Client: What is the most distinctive residue at this site on FliT, the Shewanella flagellar chaperone for FliD?

Consultant: Arguably an aspartate that puts a negative charge on a helix face, one turn from a leucine. The structures and binding effects we discuss are all inferred by computation, not observed.

Client: Here is the target: MVNEKQLDELNKELGILMDEILSLPVDDEKTEILVSNLQGMVSRRQNLLSMYLNEIKDKQLLNEQLLLSKKFEDTAKKIQQERQDLLSVLKKGKRQLNVYKSVDSNR

And here is the starting nanobody: DVQLQESGGGLVQAGGSLRLSCAASGSTFSDNTVGWWRQAPGKEREFVARIITEGFTLLADSVKGRFTISIDSAENTLALQMNRLKPEDTAVYYCFAISKRRYWGQGTQVTVSS

The predicted pose of the binder on its target:
């Protein structure tokens, strides 16, 4: 049985974790671990909400929780995409250097 | 590209109020994760407030009960109402949004004198 207090606490923890990530530089070493934790919390929240869906009788409360689910998921995806884009740029920079050195040595 | 412009900073006596505003171009605040961060001299940037939905906002413990965050969707502006200001609220306040990447405003100075 889903406890409304458990869901409220998870919502706050999720928001705080997102704000902690957003307070750090995108390339900070802690970001990888924090983003992994964020992904797990979003998944855990979704599981709790799906169990609670059939017990919520207040339509306004249900709609608020579904809107929160969308916002949390959207924000998590943006954070993940931002990091993936940065890592892709850094990887392309290293690849260009290696290609340049490879051509030089073969010729 | 998203461009953010803060306004409303200034000098205020302790106990006073200020209202910060942030205008955006290139995107809408309602489609993004948006909020306010601040940086005091010699300190790291810290979270102040974030709006997740109209019904769910997050505030740093140090400003709970004193600050309120809101979005005006019609004007595409983000606001931070700051009441009962304290000297420790003195900082540069930054408007923040994330879409494909993070966007920060230039910042607006808030100075609270004792």
């Amino acid at each position: 049985m889903v406890n409304e207090k458990q869901l409220d606490e998870l919502n706050k923890e999720l928001g705080i974790l997102m704000d902690e990530i957003l307070s750090l530089p995108v390339d900070d070493e802690k970001t990888e671990i924090l983003v992994s934790n964020l992904q797990g919390m979003v998944s855990r929240r979704q599981n709790l909400l799906s169990m609670y869906l059939n017990e919520i009788k207040d339509k306004q409360l249900l709609n608020e929780q579904l809107l929160l689910s969308k916002k949390f998921e959207d924000t998590a995806k943006k954070i993940q995409q931002e990091r993936q884009d940065l890592l892709s740029v850094l990887k392309k920079g290293k690849r260009q250097l290696n290609v340049y050195k490879s051509v030089d040595s073969n010729r | 590209d998203v461009q953010l412009q803060e306004s409303g900073g200034g000098l205020v006596q302790a106990g006073g109020s200020l209202r910060l505003s942030c205008a955006a171009s290139g995107s809408t605040f309602s489609d993004n994760t948006v909020g306010w961060w601040r940086q005091a001299p010699g300190k790291e940037r810290e979270f102040v407030a974030r709006i997740i939905t109209e019904g769910f906002t997050l505030l740093a413990d140090s400003v709970k009960g004193r600050f309120t965050i809101s979005i005006d969707s019609a004007e595409n502006t983000l606001a931070l109402q700051m009441n009962r200001l304290k000297p420790e609220d003195t900082a540069v306040y930054y408007c923040f949004a994330i879409s494909k990447r993070r966007y920060w405003g230039q910042g607006t100075q808030v100075t609270v004198s004792s």

Numbering each chain sequentially, how do they meet?

Consultant: That aspartate is the target's D19, salt-bridged to the binder's R50 in CDR2. Also in CDR2, I52, T53 and F56 cover a patch including target L67, L68 and F72. From CDR3, F96 rests on target L22, I98 lies against target K78 and I79, and R102 reaches target E82. Framework residues W37 and F47 also touch the target.

Client: Would the F56->T/R101->G mutant outcompete the starting design?

Consultant: No, it is predicted to lose heavily, with no dependable binding mode. The binder's F56 lies against target N11, K12 and L68, while R101 only grazes target E82. Threonine offers much less surface and glycine may loosen CDR3, but their effects cannot be separated.

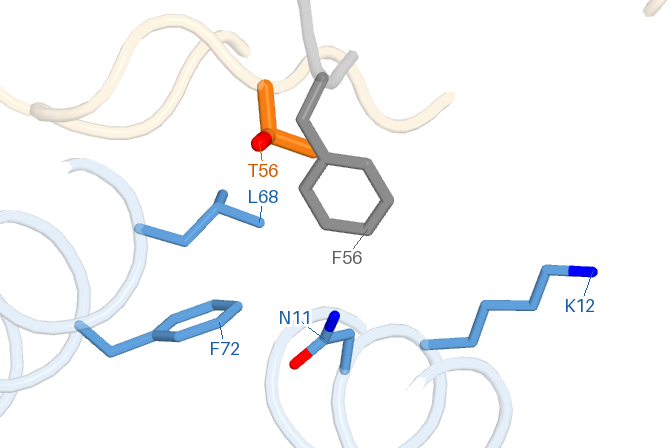
F56->T laid onto the earlier pose near target N11, K12, L68 and F72, with the old side chain gray, the new orange and target residues blue. Here and below, any dashes link polar atoms that lie close in one sampled model; the text goes by what most predictions agree on, which may be fewer bonds.

Client: Does F96->I/S99->D leave binding unchanged?

Consultant: No, predicted binding goes up, making this the current lead. In CDR3, I96 gives up the phenylalanine's steady contact with target L22, which the binder's I98 now takes on. D99, like the serine, only brushes target K78. Repacking or an attraction to that lysine could help, though neither mutation can be credited alone.

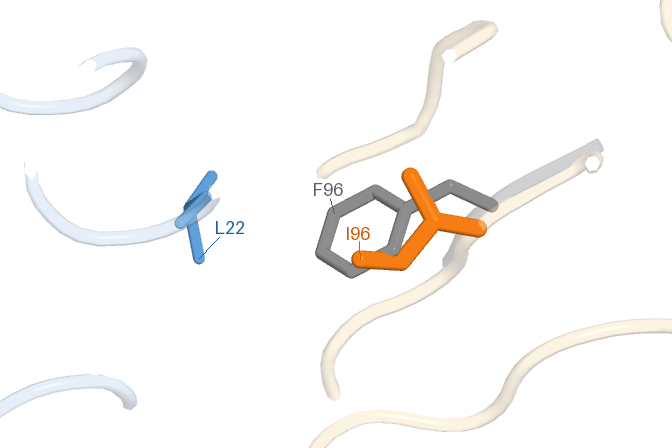
F96->I beside target L22.

Client: With R50->K, would the binder hold on more firmly?

Consultant: No, far less firmly in the model. The binder's R50 bridges to target D19, packs against M18 and D19, and hydrogen-bonds to the G15 backbone. Lysine keeps the charge but pairs with target E64 in a different pose. Arginine's reach and broad hydrogen-bonding tip probably matter beyond its charge.

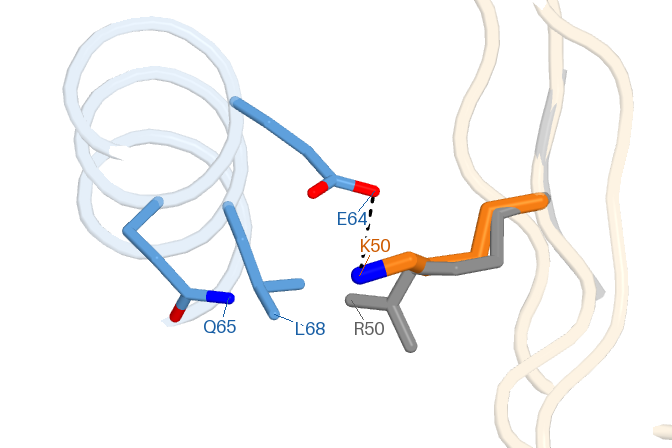
R50->K near target E64, Q65 and L68, with the old binder laid onto the new pose.

Client: Is binding impaired by I98->L?

Consultant: Not at all; it is predicted to be enhanced, so this becomes the current lead. The CDR3 isoleucine contacts target L22 and K78, whereas leucine packs on K78 and E82 and adds a backbone hydrogen bond to K78. Branching farther from the backbone may let the loop settle better. Elsewhere, binder W104 meets target R107, and binder R50 leaves target M18.

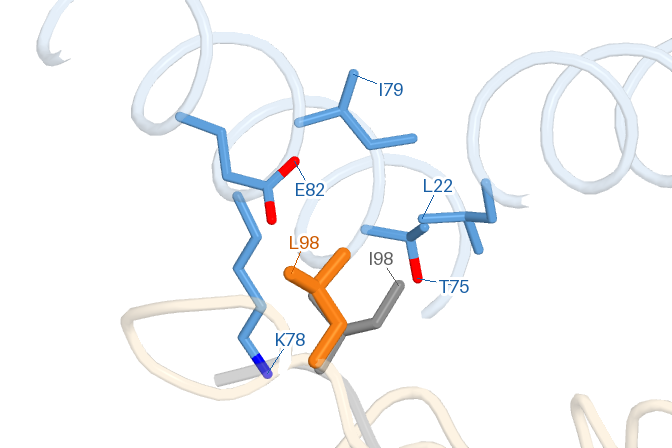
I98->L among target L22, T75, K78, I79 and E82.

Client: In deciding what to keep, should I expect F56->N/R102->N to bind worse than the current lead?

Consultant: Yes, much worse, and no reliable pose emerges. The binder's R102 hydrogen-bonds to the backbone of target L22 and L24, packs against L22 and V26, and salt-bridges to E82. Asparagine is short and neutral for that role, and at binder position 56 it removes the ring covering target L68. Either loss could be responsible.

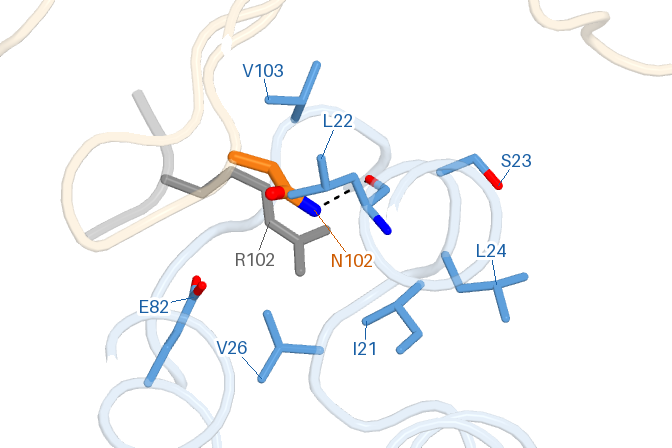
R102->N with target I21, L22, S23, L24, V26, E82 and V103.

Client: Would R101->Y outcompete the current lead?

Consultant: Plausibly not; the predictions look evenly matched, so the lead stays. This CDR3 arginine just skims target E82 and V103. Tyrosine packs on and hydrogen-bonds to target D85, while binder W104 loses target R107. The gain and loss may offset each other.

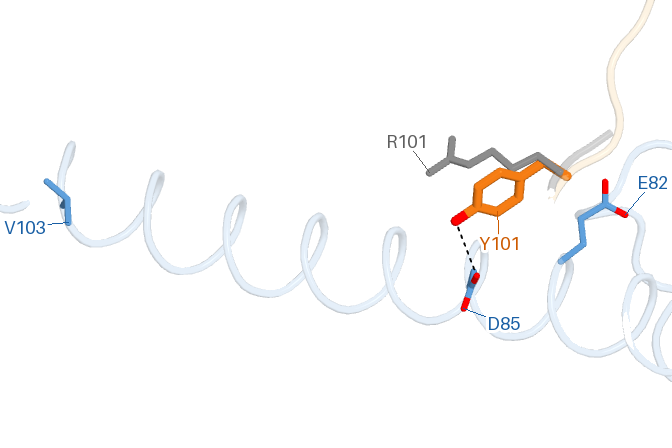
R101->Y near target E82, D85 and V103.

Client: Does L58->Y/R102->S leave binding unchanged?

Consultant: No, predicted binding drops sharply, without a credible docked arrangement. Tyrosine adds bulk where the binder's L58, in CDR2, rests on target G15. Serine at 102 is too short to span target E82 and the L24 backbone. That alone might suffice, so we learn little about the tyrosine.

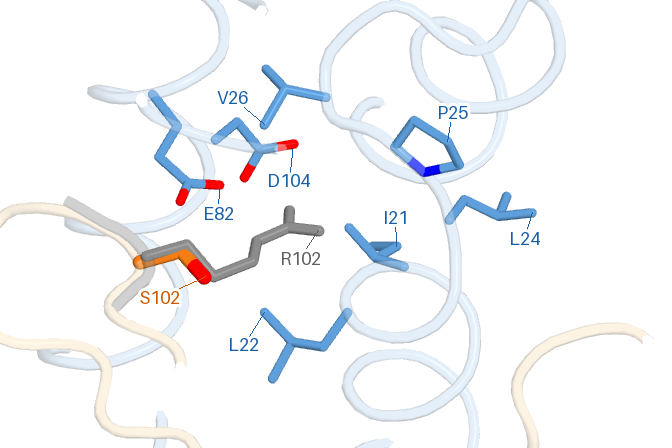
R102->S laid onto the earlier pose near target I21, L22, L24, P25, V26, E82 and D104.

Client: Would S30->D give a firmer hold?

Consultant: No, the modelled hold is about as firm as before, and the lead keeps serine. This CDR1 position hydrogen-bonds to target K71 through its backbone, which aspartate does equally. The added charge finds no salt bridge.

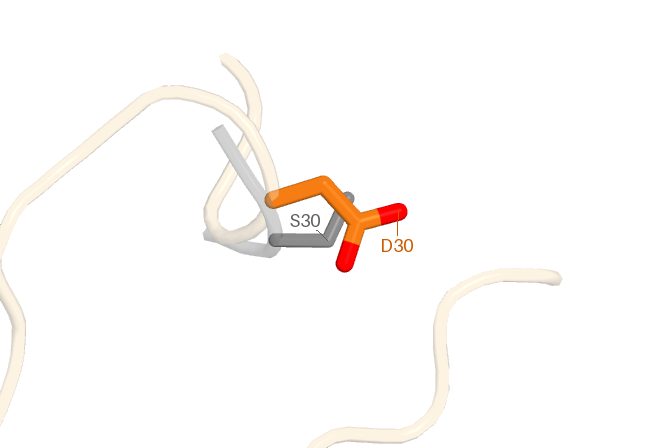
S30->D, with no target residue close enough to draw.

Client: Is binding impaired by R102->I?

Consultant: Yes, severely according to the prediction, which finds no convincing pose. This time the binder's R102 is replaced alone. Isoleucine is hydrophobic enough for target L22 and V26, but its side chain can neither pair with E82 nor donate hydrogen bonds to the target backbone. Those polar interactions are the likely loss.

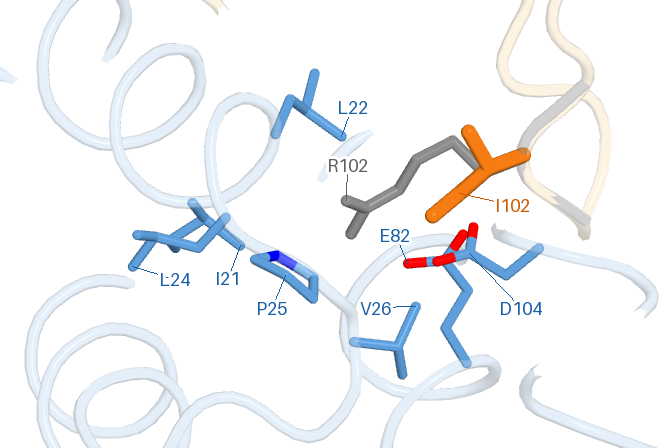
R102->I laid onto the earlier pose near target I21, L22, L24, P25, V26, E82 and D104.

Client: Should S30->W/R50->W bind worse than the current lead?

Consultant: Yes, far worse by prediction. Binder W30 retains the backbone bond to target K71. W50 packs on target L22 but forfeits arginine's D19 salt bridge and G15 hydrogen bond. Binder T53 gains target K71, while binder W104 loses target R107. Leaving D19 without its charged partner is the likelier cause, though the mutations come together.

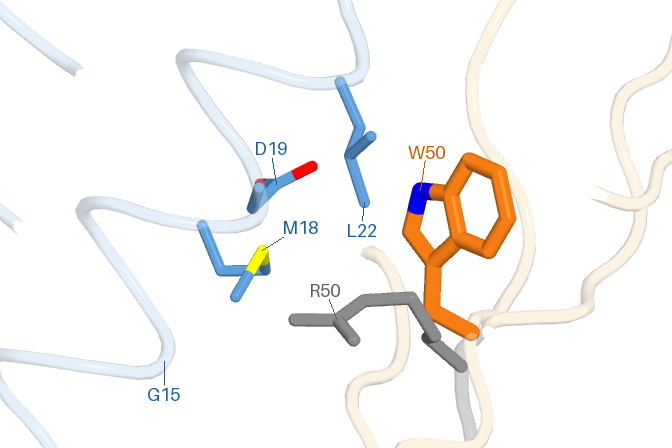
R50->W with target G15, M18, D19 and L22.

Client: Would R50->V/L98->Y outcompete the current lead?

Consultant: No, it is expected to lose badly, and its placement is uncertain. Valine cannot reproduce the binder's salt bridge to target D19, and tyrosine may crowd the spot where L98 meets target K78 and E82. Since R50->K is costly by itself, we cannot assume the tyrosine is to blame.

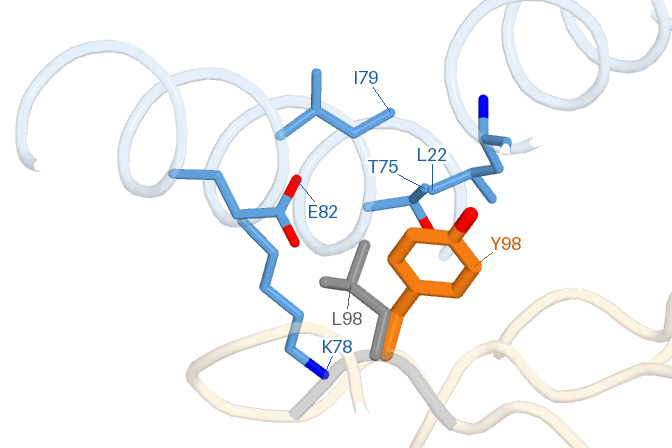
L98->Y laid onto the earlier pose near target L22, T75, K78, I79 and E82.

Client: Does T53->P leave binding unchanged?

Consultant: No, computed binding falls steeply, and no trustworthy pose remains. The binder's T53 nestles against target L67 and L68. Proline removes a backbone NH and restricts the chain, so it may distort CDR2 along with the neighbouring contacts.

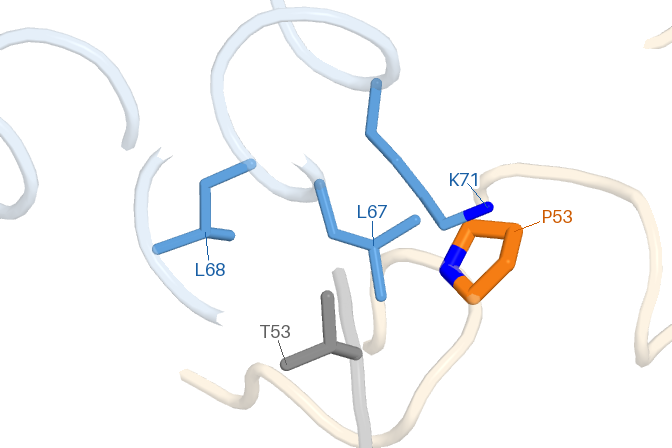
T53->P near target L67, L68 and K71.

Client: With D31->S, would the binder grip more firmly?

Consultant: No, about as firmly as before in the model, so the lead is unaltered. Either residue at this CDR1 position makes only glancing contact with target K71 and K78. Despite those lysines, the aspartate's charge seems to contribute little.

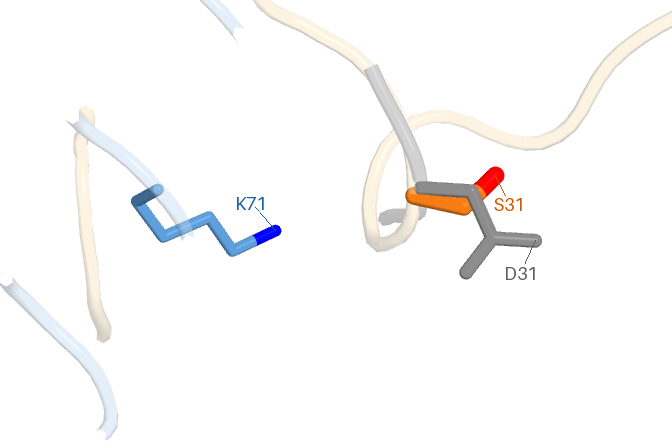
D31->S beside target K71.

Client: Is binding impaired by L58->R?

Consultant: No, it is predicted to improve, and this mutant is now the current lead. Leucine rests on target G15, while arginine packs along I16 and joins binder R50 in salt-bridging to D19, a plausible source of the gain. Binder D31 and T53 also pick up target K71, and binder L98 reaches target L22. In exchange, binder T33, F56 and W104 lose packing on target T75, K12 and R107, respectively.

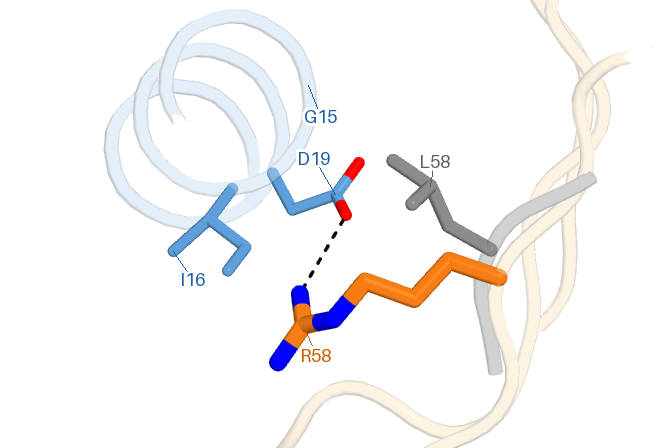
L58->R with target G15, I16 and D19.

Client: Should I expect R102->M to bind worse than the current lead?

Consultant: Yes, the prediction is much worse, with no well-defined pose. Methionine has much of arginine's length and flexibility, but cannot replace its salt bridge to target E82 or its hydrogen bonds to the I21, L22 and L24 backbone. As with isoleucine, nonpolar packing alone appears insufficient.

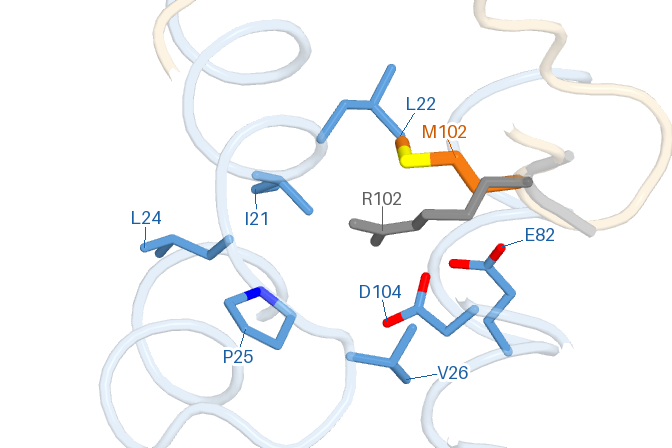
R102->M laid onto the earlier pose near target I21, L22, L24, P25, V26, E82 and D104.

Client: Would T33->Y outcompete the current lead?

Consultant: Yes, the model says it plausibly would, so it takes the lead. In CDR1, threonine hydrogen-bonds to target T75. Tyrosine instead packs on T75, L22 and D19 and hydrogen-bonds to D19, so a ring tipped with a hydroxyl seems to suit this mixed surface. A backbone bond to target K71 shifts from binder D31 to I52, and binder L98 loses target T75.

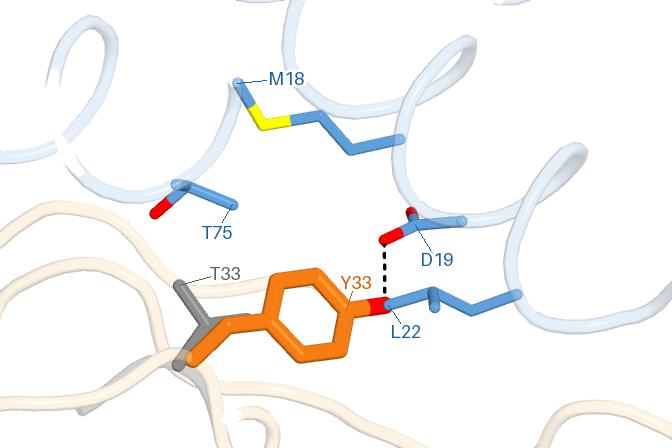
T33->Y among target M18, D19, L22 and T75.

Client: Which design is best overall?

Consultant: That one, carrying T33->Y/L58->R/F96->I/I98->L/S99->D. It is predicted to bind far better than the start, with a confidently modelled interface.

Its sequence is: DVQLQESGGGLVQAGGSLRLSCAASGSTFSDNYVGWWRQAPGKEREFVARIITEGFTRLADSVKGRFTISIDSAENTLALQMNRLKPEDTAVYYCIALDKRRYWGQGTQVTVSS

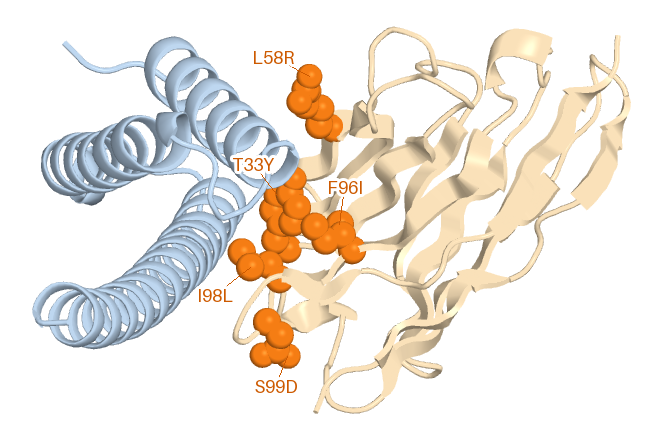
The final complex, with the target pale blue, the binder pale orange and side chains that differ from the start as orange spheres.

Client: So what does this target want from a binder?

Consultant: The predictions favor positive charge and hydrogen-bond donors at its acidic residues, with hydrophobic packing around them. Target D19 is best served by binder R50, R58 and Y33 together. Target E82 and the backbone around L24 call for arginine at binder position 102.

Between those anchors, the models prefer binder L98 against target L22, K78 and I79, with framework W37 and F47 retained beside target L22 and D19. They keep binder T53 and F56 over target L68, though F56 is only ever replaced alongside another mutation. Binder positions 30, 31 and 101 look tolerant of the single mutations tried.

They argue against proline at binder position 53 and against replacing R50 or R102: even lysine falls short at 50, as do the hydrophobic substitutes at 102.